# Editing a nanobody against a bacterial PadR family transcriptional regulator

The target is a bacterial PadR family transcriptional regulator: MSKTLGQFELLLLLAVLRLGDRAYGVTIRRELAERTGRVVSAGAVYTALERLERRGLATSWLGEPTPERGGRAKRYYRILPAGEEAVARTQALLRGLAADLGPRFEVP

The starting nanobody, numbered sequentially along its chain: QVQLVESGGGLVQPGGSLRLSCAASGFTFSSYFMNWYRQVPGQGLEWVTSITTKGYTAYADSVKGRFTVSRDNPKSTVSLQMNSLKPEDTGVYYCMAMGQRPDHPDHWGQGTQVTVSS

Structure prediction before any mutation:
């Protein structure tokens, strides 16, 4: 059985999915901070994304330099089919574990 | 012109093996991550396995340990070694190429039939 996603990994992949072609380090951190209300360290994000890439769940590439970054290239990320499967499985597990516990605990 | 051509499908008994191959042309193969999907009768299209440009692999749980994906960038081919085949592996297997960016079009092959039956 494939390893499940940890909570941070799930949030990262969902952020990458939501951002689409705008998914790079700064935007991913901003998305997570806005959704969770917490400061998200750059190191934690890059370390987790690198691990996800080695597992074949995501991939990255260097984009073209832009004026917004002083001409430096951004490293973009996209989710891969294995990552989409892992997100779906993890969400299904959460829904299953929360089922029939009462309305207060139902996963939306 | 972009082409992906699968081959190696056929009829095999349960427990047998097949090796699928996908020959690519018309794009920079080494820059694409390659995927195998299958259409199983009565089900939708199912992801089977992927191999990235750096050689990282991932497998659906249903095939892990039985299937092995590999790529040969000089020959512009991706292969799928399928061992310990089961009747539920029956389906049309498609090769699919994904570019780095989400806004680049995916390229699909026409598929090859795999039938696992006594």
């Amino acid at each position: 059985m494939s390893k499940t996603l940890g909570q941070f990994e799930l949030l990262l992949l969902l952020a990458v999915l939501r951002l689409g072609d705008r998914a790079y380090g700064v935007t991913i951190r901003r998305e997570l901070a806005e959704r969770t209300g917490r400061v998200v360290s750059a190191g934690a994000v890059y370390t987790a994304l690198e691990r996800l890439e080695r597992r074949g769940l995501a991939t990255s590439w260097l984009g073209e330099p832009t004026p917004e970054r002083g001409g430096r290239a951004k490293r973009y990320y996209r989710i891969l089919p294995a990552g989409e499967e892992a997100v779906a499985r993890t969400q299904a597990l959460l829904r299953g574990l929360a089922a029939d516990l009462g309305p207060r605990f139902e996963v939306p | 012109q972009v082409q992906l051509v699968e081959s190696g499908g056929g009829l095999v008994q349960p427990g047998g093996s097949l090796r699928l191959s996908c020959a690519a042309s018309g794009f920079t193969f080494s820059s694409y991550f390659m995927n195998w999907y299958r259409q199983v009768p009565g089900q939708g299209l199912e992801w089977v396995t992927s191999i990235t440009t750096k050689g990282y692999t991932a497998y659906a749980d249903s095939v892990k340990g039985r299937f092995t994906v590999s790529r040969d960038n000089p020959k512009s081919t991706v292969s799928l070694q399928m061992n310990s085949l089961k009747p539920e592996d029956t389906g049309v297997y498609y090769c699919m190429a994904m570019g780095q960016r989400p806004d680049h079009p995916d390229h699909w092959g026409q598929g090859t039939q795999v039938t696992v039956s006594s």

All structures and binding effects described here come from computational prediction, not from laboratory measurement.

## A58P and P102E

A58P with P102E on the binder: predicted binding is down against the parent sequence, the best design so far. In the parent, A58 in CDR2 grazes target R55, G56 and A82, while P102 in CDR3 rests against target D21, W61 and R78. The mutant cannot be placed reliably. Proline may strain CDR2, or glutamate may be repelled by D21, but the two effects cannot be separated.

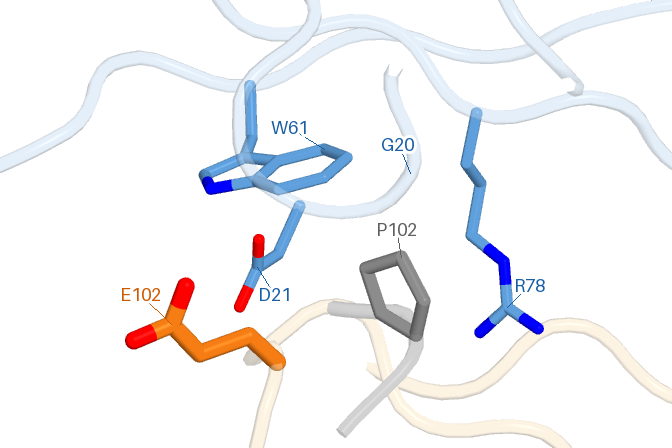
P102E laid onto the earlier pose near target G20, D21, W61 and R78, with the old side chain gray, the new one orange and target residues blue. Dashes in these pictures mark polar contacts in a single prediction; the description keeps to bonds found in a majority of the models.

## S50P and T57S

The S50P and T57S mutant shows greatly reduced predicted binding. These CDR2 residues only brush the target, S50 at P81 and T57 at R55, yet the mutant has no dependable binding mode. Proline removes a backbone hydrogen-bond donor and might distort the loop's base, though T57S could also contribute.

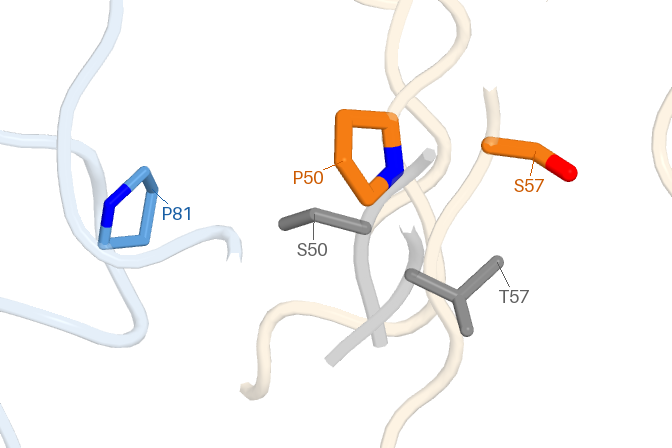
S50P and T57S, with target P81.

## S31N and H104L

When S31N and H104L are applied, binding is predicted to strengthen. Neither position 31 in CDR1 nor 104 in CDR3 touches the target consistently, before or after, so contacts do not explain the gain. Both edits enter the parent sequence.

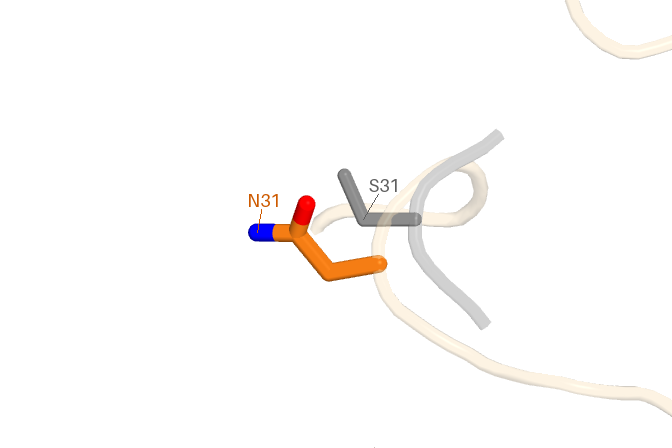
S31N, with no target residue close enough to draw.

## F33W and G99E

My read on F33W with G99E: probably a large loss in predicted affinity. F33 in CDR1 lies against target L80 and P81, and the backbone of G99 in CDR3 hydrogen-bonds to target R78. Both edits add bulk to close contacts, and either might explain why the mutant finds no settled position.

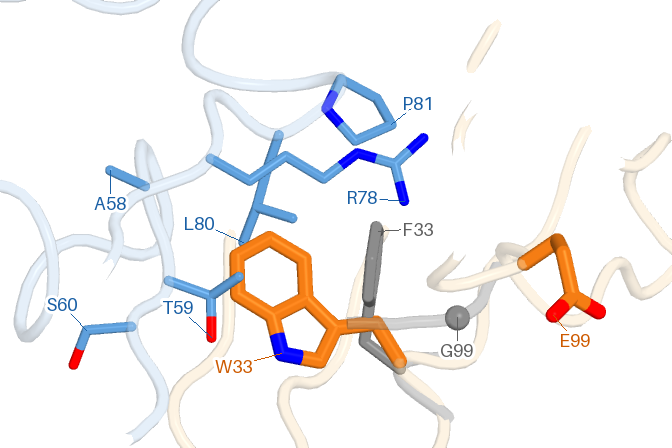
F33W and G99E laid onto the earlier pose, with target A58, T59, S60, R78, L80 and P81.

## M98F

The M98F mutant's modelled engagement with the target fades sharply. M98 in CDR3 nestles against target P81, whereas phenylalanine leaves the complex poorly defined. Both are hydrophobic, so shape is the likely issue: a flexible methionine can fit where a rigid ring cannot.

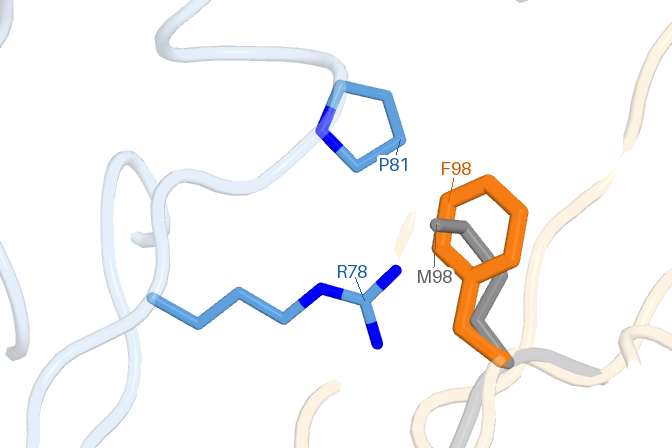
M98F laid onto the earlier pose, with target R78 and P81.

## Y56V

For Y56V, the predicted outcome is a gain of affinity. The CDR2 tyrosine lies against E53 and R54 on a target helix, and the smaller valine meets R55 instead. Binder Q100 gains a hydrogen bond to target T59, and binder M98 reaches target L80. Binder K54 loses its salt bridge to target E53 but escapes the like charge of target R75, while binder W47 leaves target P81. The benefit may come from this broader resettling. Y56V is carried forward.

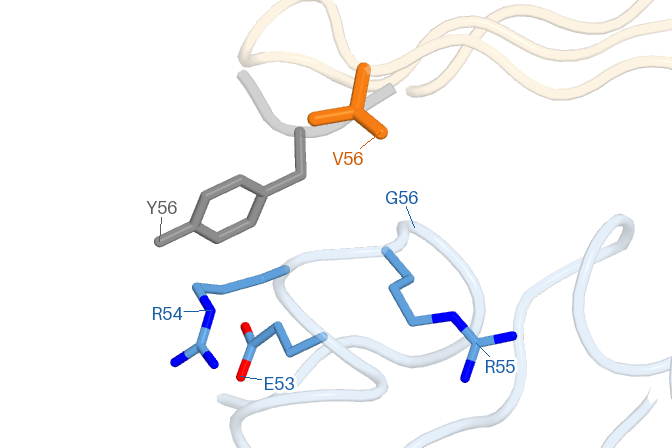
Y56V, with target E53, R54, R55 and G56.

## F33E and G99K

F33E with G99K on the binder: predicted binding is far below the parent's. F33 now covers target T59 and L80, and G99 still bonds to target R78 through its backbone. The mutant has no trustworthy placement. Lysine could be repelled by R78, or glutamate could sit badly against L80.

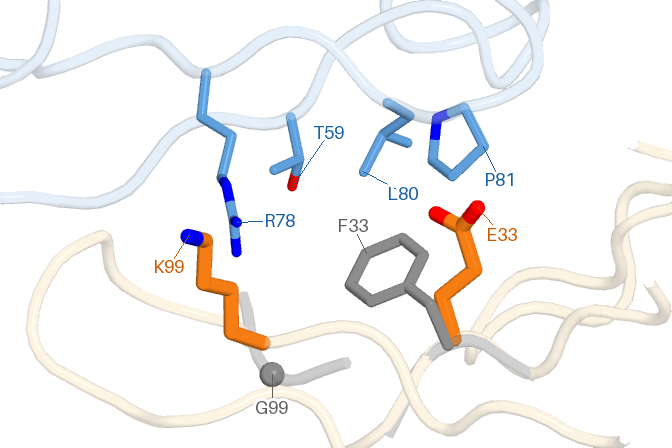
F33E and G99K laid onto the earlier pose, with target T59, R78, L80 and P81.

## Q100L

The Q100L mutant shows reduced binding in the prediction. In CDR3, Q100 hydrogen-bonds to T59 and the backbone of S60 on a target strand. Leucine's side chain can make neither bond and only skims target T59, S60, W61 and R78. Binder W47 regains target P81, but that apparently does not make up for the polar contacts.

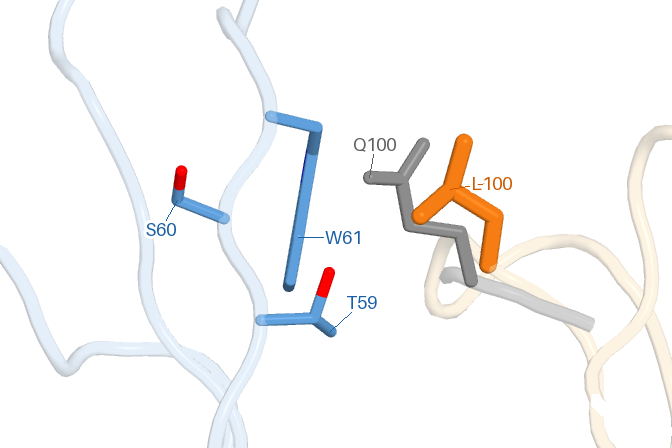
Q100L, with target T59, S60 and W61.

## V56Q and P102W

With V56Q and P102W applied, binding is expected to weaken. Glutamine trades valine's contact with target R55 for a hydrogen bond to the backbone of target R54. Tryptophan keeps proline's contacts with target W61 and R78, adds G20 and D21, and bonds to the G20 backbone. Binder W47 also regains target P81. These added contacts do not explain the loss, though giving up proline's rigidity might.

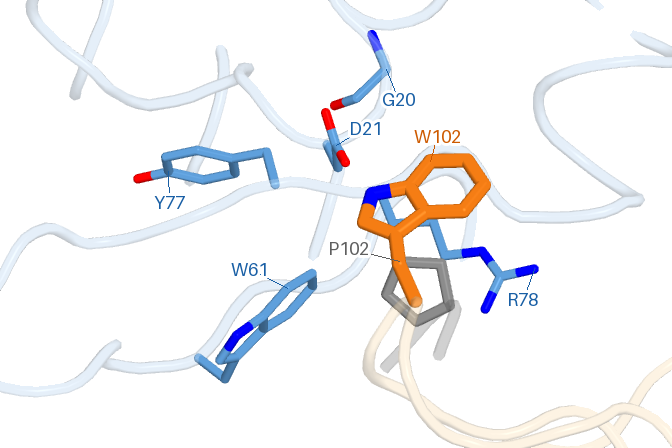
P102W, with target G20, D21, W61, Y77 and R78.

## F33W and Q100T

My read on F33W with Q100T: the prediction points to a steep loss in affinity. Tryptophan may crowd target T59 and L80, where F33 sits, and threonine may be too short for Q100's bonds to target T59 and S60. No reliable complex emerges. F33W has now appeared in two large losses, though never alone.

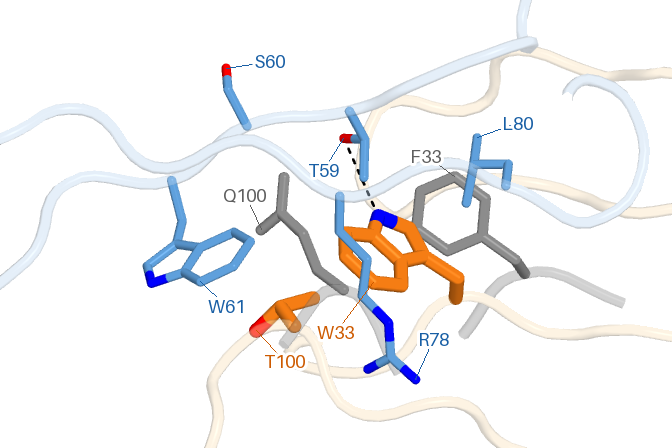
F33W and Q100T, with target T59, S60, W61, R78 and L80.

## N35I

The N35I mutant's predicted engagement with the target declines. N35 in CDR1 is only lightly in touch with target P81. Isoleucine presses against it, and so does binder W47. Closer hydrophobic contact brings no benefit here, perhaps because the small, polar asparagine better supports the surrounding binder structure.

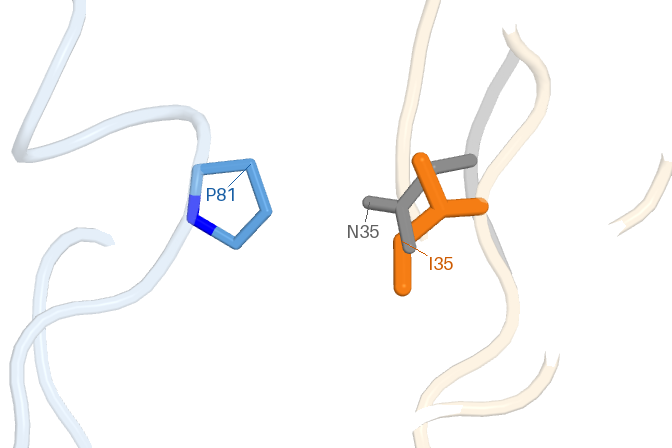
N35I, with target P81.

## R101K

For R101K, the predicted outcome is essentially no change in affinity. Like arginine, lysine at this CDR3 position leans on target W61 and hydrogen-bonds to target R78 through its backbone. Neither contact seems to need arginine's tip. The parent keeps R101.

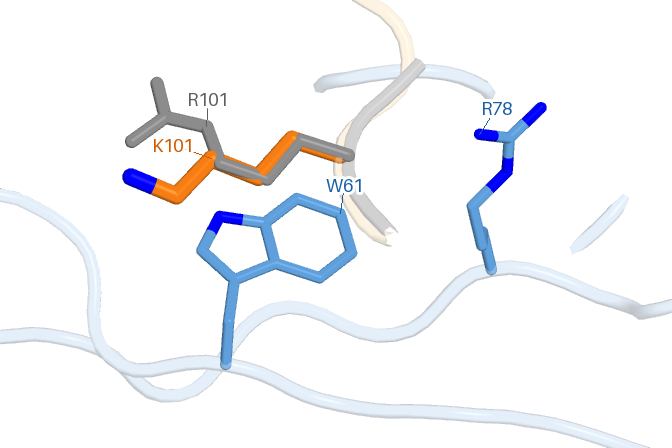
R101K, with target W61 and R78.

## P102L

P102L on the binder: computed binding is sharply down against the parent. Proline sits against target W61 and R78, and with leucine the binder has no clear position. This single edit suggests that proline's ring holds CDR3 in a useful shape, which also fits the losses in the mutants carrying glutamate or tryptophan here.

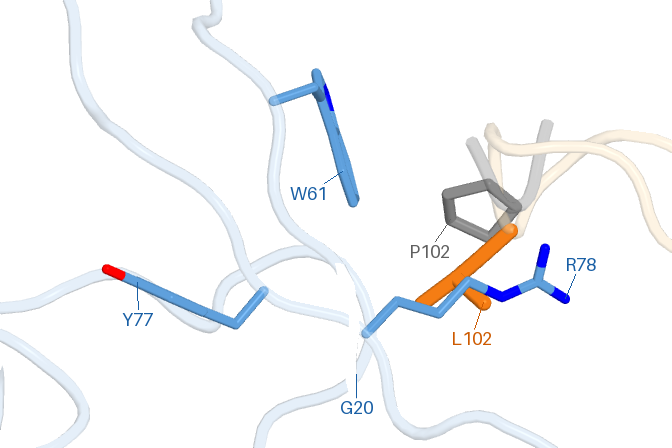
P102L laid onto the earlier pose, with target G20, W61, Y77 and R78.

## D103S

The D103S mutant shows improved predicted binding. D103 in CDR3 has no lasting target contact, whereas serine hydrogen-bonds to D21 in a target loop through both backbone and side chain. Removing a negative charge plausibly lets CDR3 approach this aspartate.

Elsewhere, binder K54 regains its salt bridge to target E53 and bonds to the target S60 backbone, and binder W47 returns to target P81. Binder M98 loses target L80, and binder Q100 loses target T59. D103S joins the parent sequence.

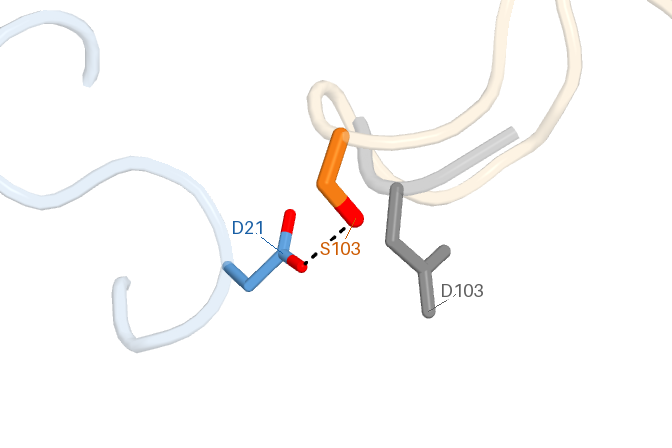
D103S beside target D21, with the old binder laid onto the new pose.

## N35F

When N35F is applied, binding is predicted to weaken greatly. Asparagine just reaches target P81, while phenylalanine leaves no credible binding mode. Together with N35I, this suggests that the position has little room for hydrophobic bulk.

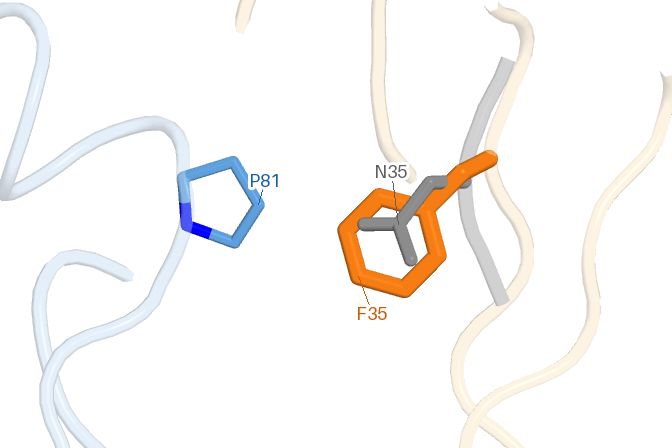
N35F, with target P81.

## K54R and G99Y

My read on K54R with G99Y: probably no real difference in predicted affinity. The binder does, however, adopt a different pose. In the parent, K54 in CDR2 pairs with target E53 and bonds to the target S60 backbone, while the new arginine forms a salt bridge with target E84. Tyrosine loses G99's bond to target R78 and only grazes target R95. The tie therefore does not show that the original interface tolerates these edits, and neither is kept.

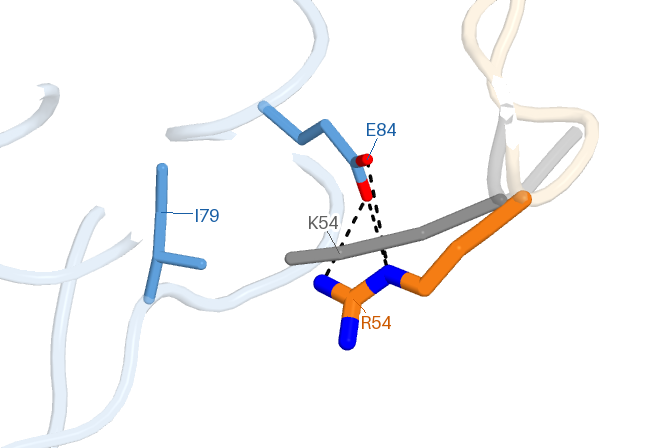
K54R with target I79 and E84, the old binder laid onto the new pose.

## F33D and V56Y

With F33D and V56Y, modelled engagement with the target intensifies. Aspartate preserves phenylalanine's contacts with target T59 and L80 and adds a hydrogen bond to T59, whose hydroxyl suits a polar partner. Valine had come to sit only loosely by target E53, R54 and G56, and the restored tyrosine lies firmly against E53 and R54. Binder A58 gains target G56 and binder M98 regains target L80, while binder K54 loses its bond to target S60.

Neither edit can take sole credit, but the return of tyrosine suggests that the best residue at 56 depends on the rest of the binder. Both edits are carried forward.

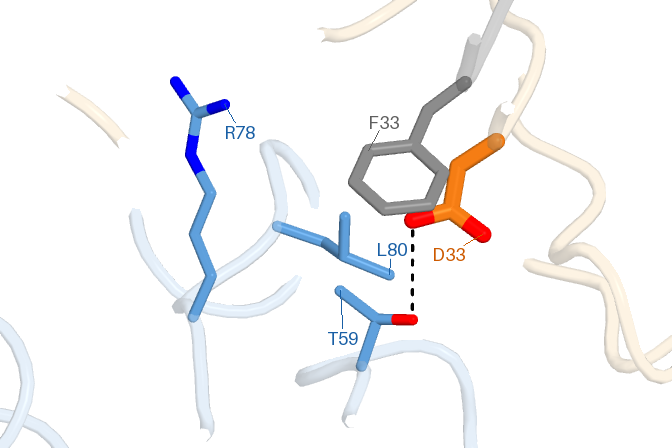
F33D, with target T59, R78 and L80.

## T52R

For T52R, the predicted outcome is a large loss of affinity. T52 in CDR2 sits at the fringe of target T59 and L80. Arginine hydrogen-bonds to T59 and rests on L80, but binder D33 loses its hold on both. The long side chain appears to displace a better-suited neighbour, and a new contact between binder P102 and target W61 does not compensate.

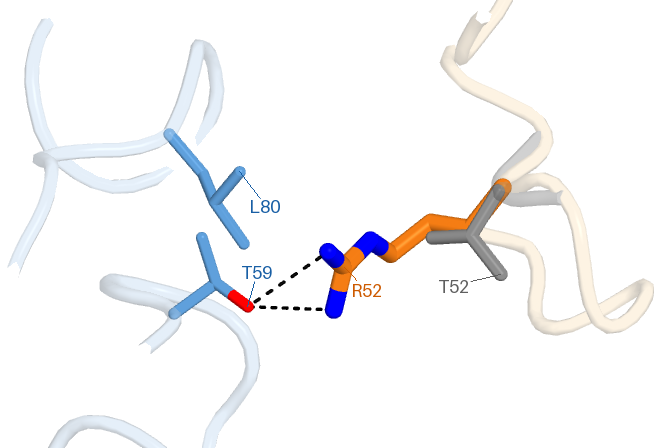
T52R with target T59 and L80, the old binder laid onto the new pose.

## R101L

R101L on the binder: predicted binding is about level with the parent. Arginine now lies against target D21, and leucine touches both D21 and target W61. The positive charge seems dispensable, but removing it brings no clear gain, so R101 stays.

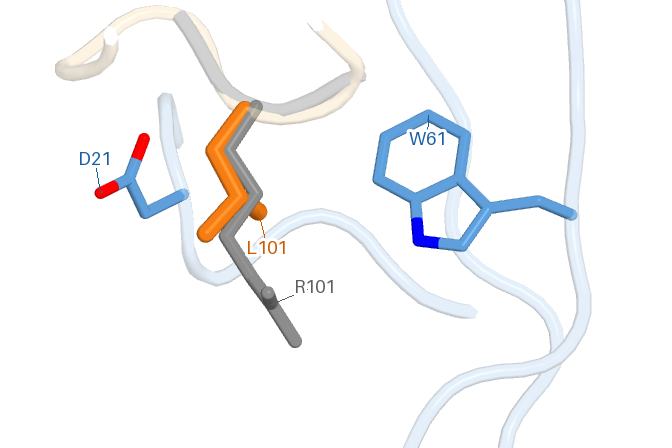
R101L, with target D21 and W61.

## What this target wants from a binder

The best design overall is: QVQLVESGGGLVQPGGSLRLSCAASGFTFSNYDMNWYRQVPGQGLEWVTSITTKGYTAYADSVKGRFTVSRDNPKSTVSLQMNSLKPEDTGVYYCMAMGQRPSLPDHWGQGTQVTVSS

It carries S31N, F33D, D103S and H104L, with position 56 back at tyrosine. Its interface is modelled with confidence, and its predicted binding is far better than that of the start.

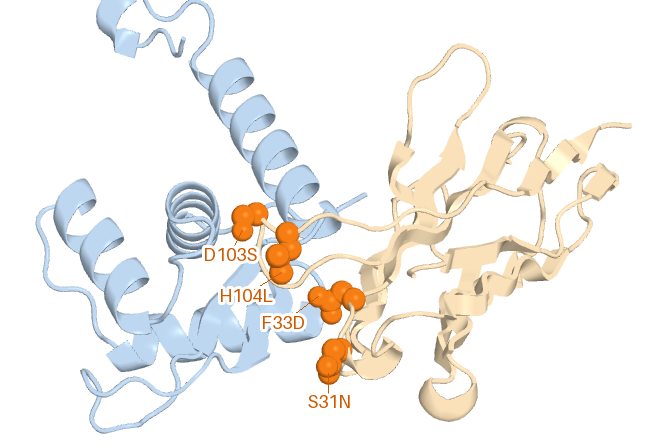
The final complex, with the target pale blue, the binder pale orange and side chains that differ from the start as orange spheres.

In CDR3, the predictions favor flexible M98 against target R78, L80 and P81, and proline at 102 against target G20, D21 and R78. Between them, G99 offers its backbone to target R78, and glutamine, which ends up beside target W61, is preferred over leucine at 100. Position 101 accepts arginine, lysine or leucine. A small, neutral hydrogen-bond donor at 103 suits target D21, and binder D106 forms a salt bridge with target R78.

Outside CDR3, the favored arrangement has a short, polar D33 at target T59 and L80, together with Y56 against target E53 and R54 and binder K54 paired with E53. In the framework, W47 covers target P81, A82 and E85, and D61 hydrogen-bonds to target S2, though neither was varied.

The predictions argue against hydrophobic bulk at 35, a long arginine at 52, phenylalanine at 98 and replacing P102. Tryptophan at 33, charges at 99 and prolines in CDR2 are also suspect, although they appear only in paired edits. A new contact should be weighed against what it may cost neighbouring residues and loop shape.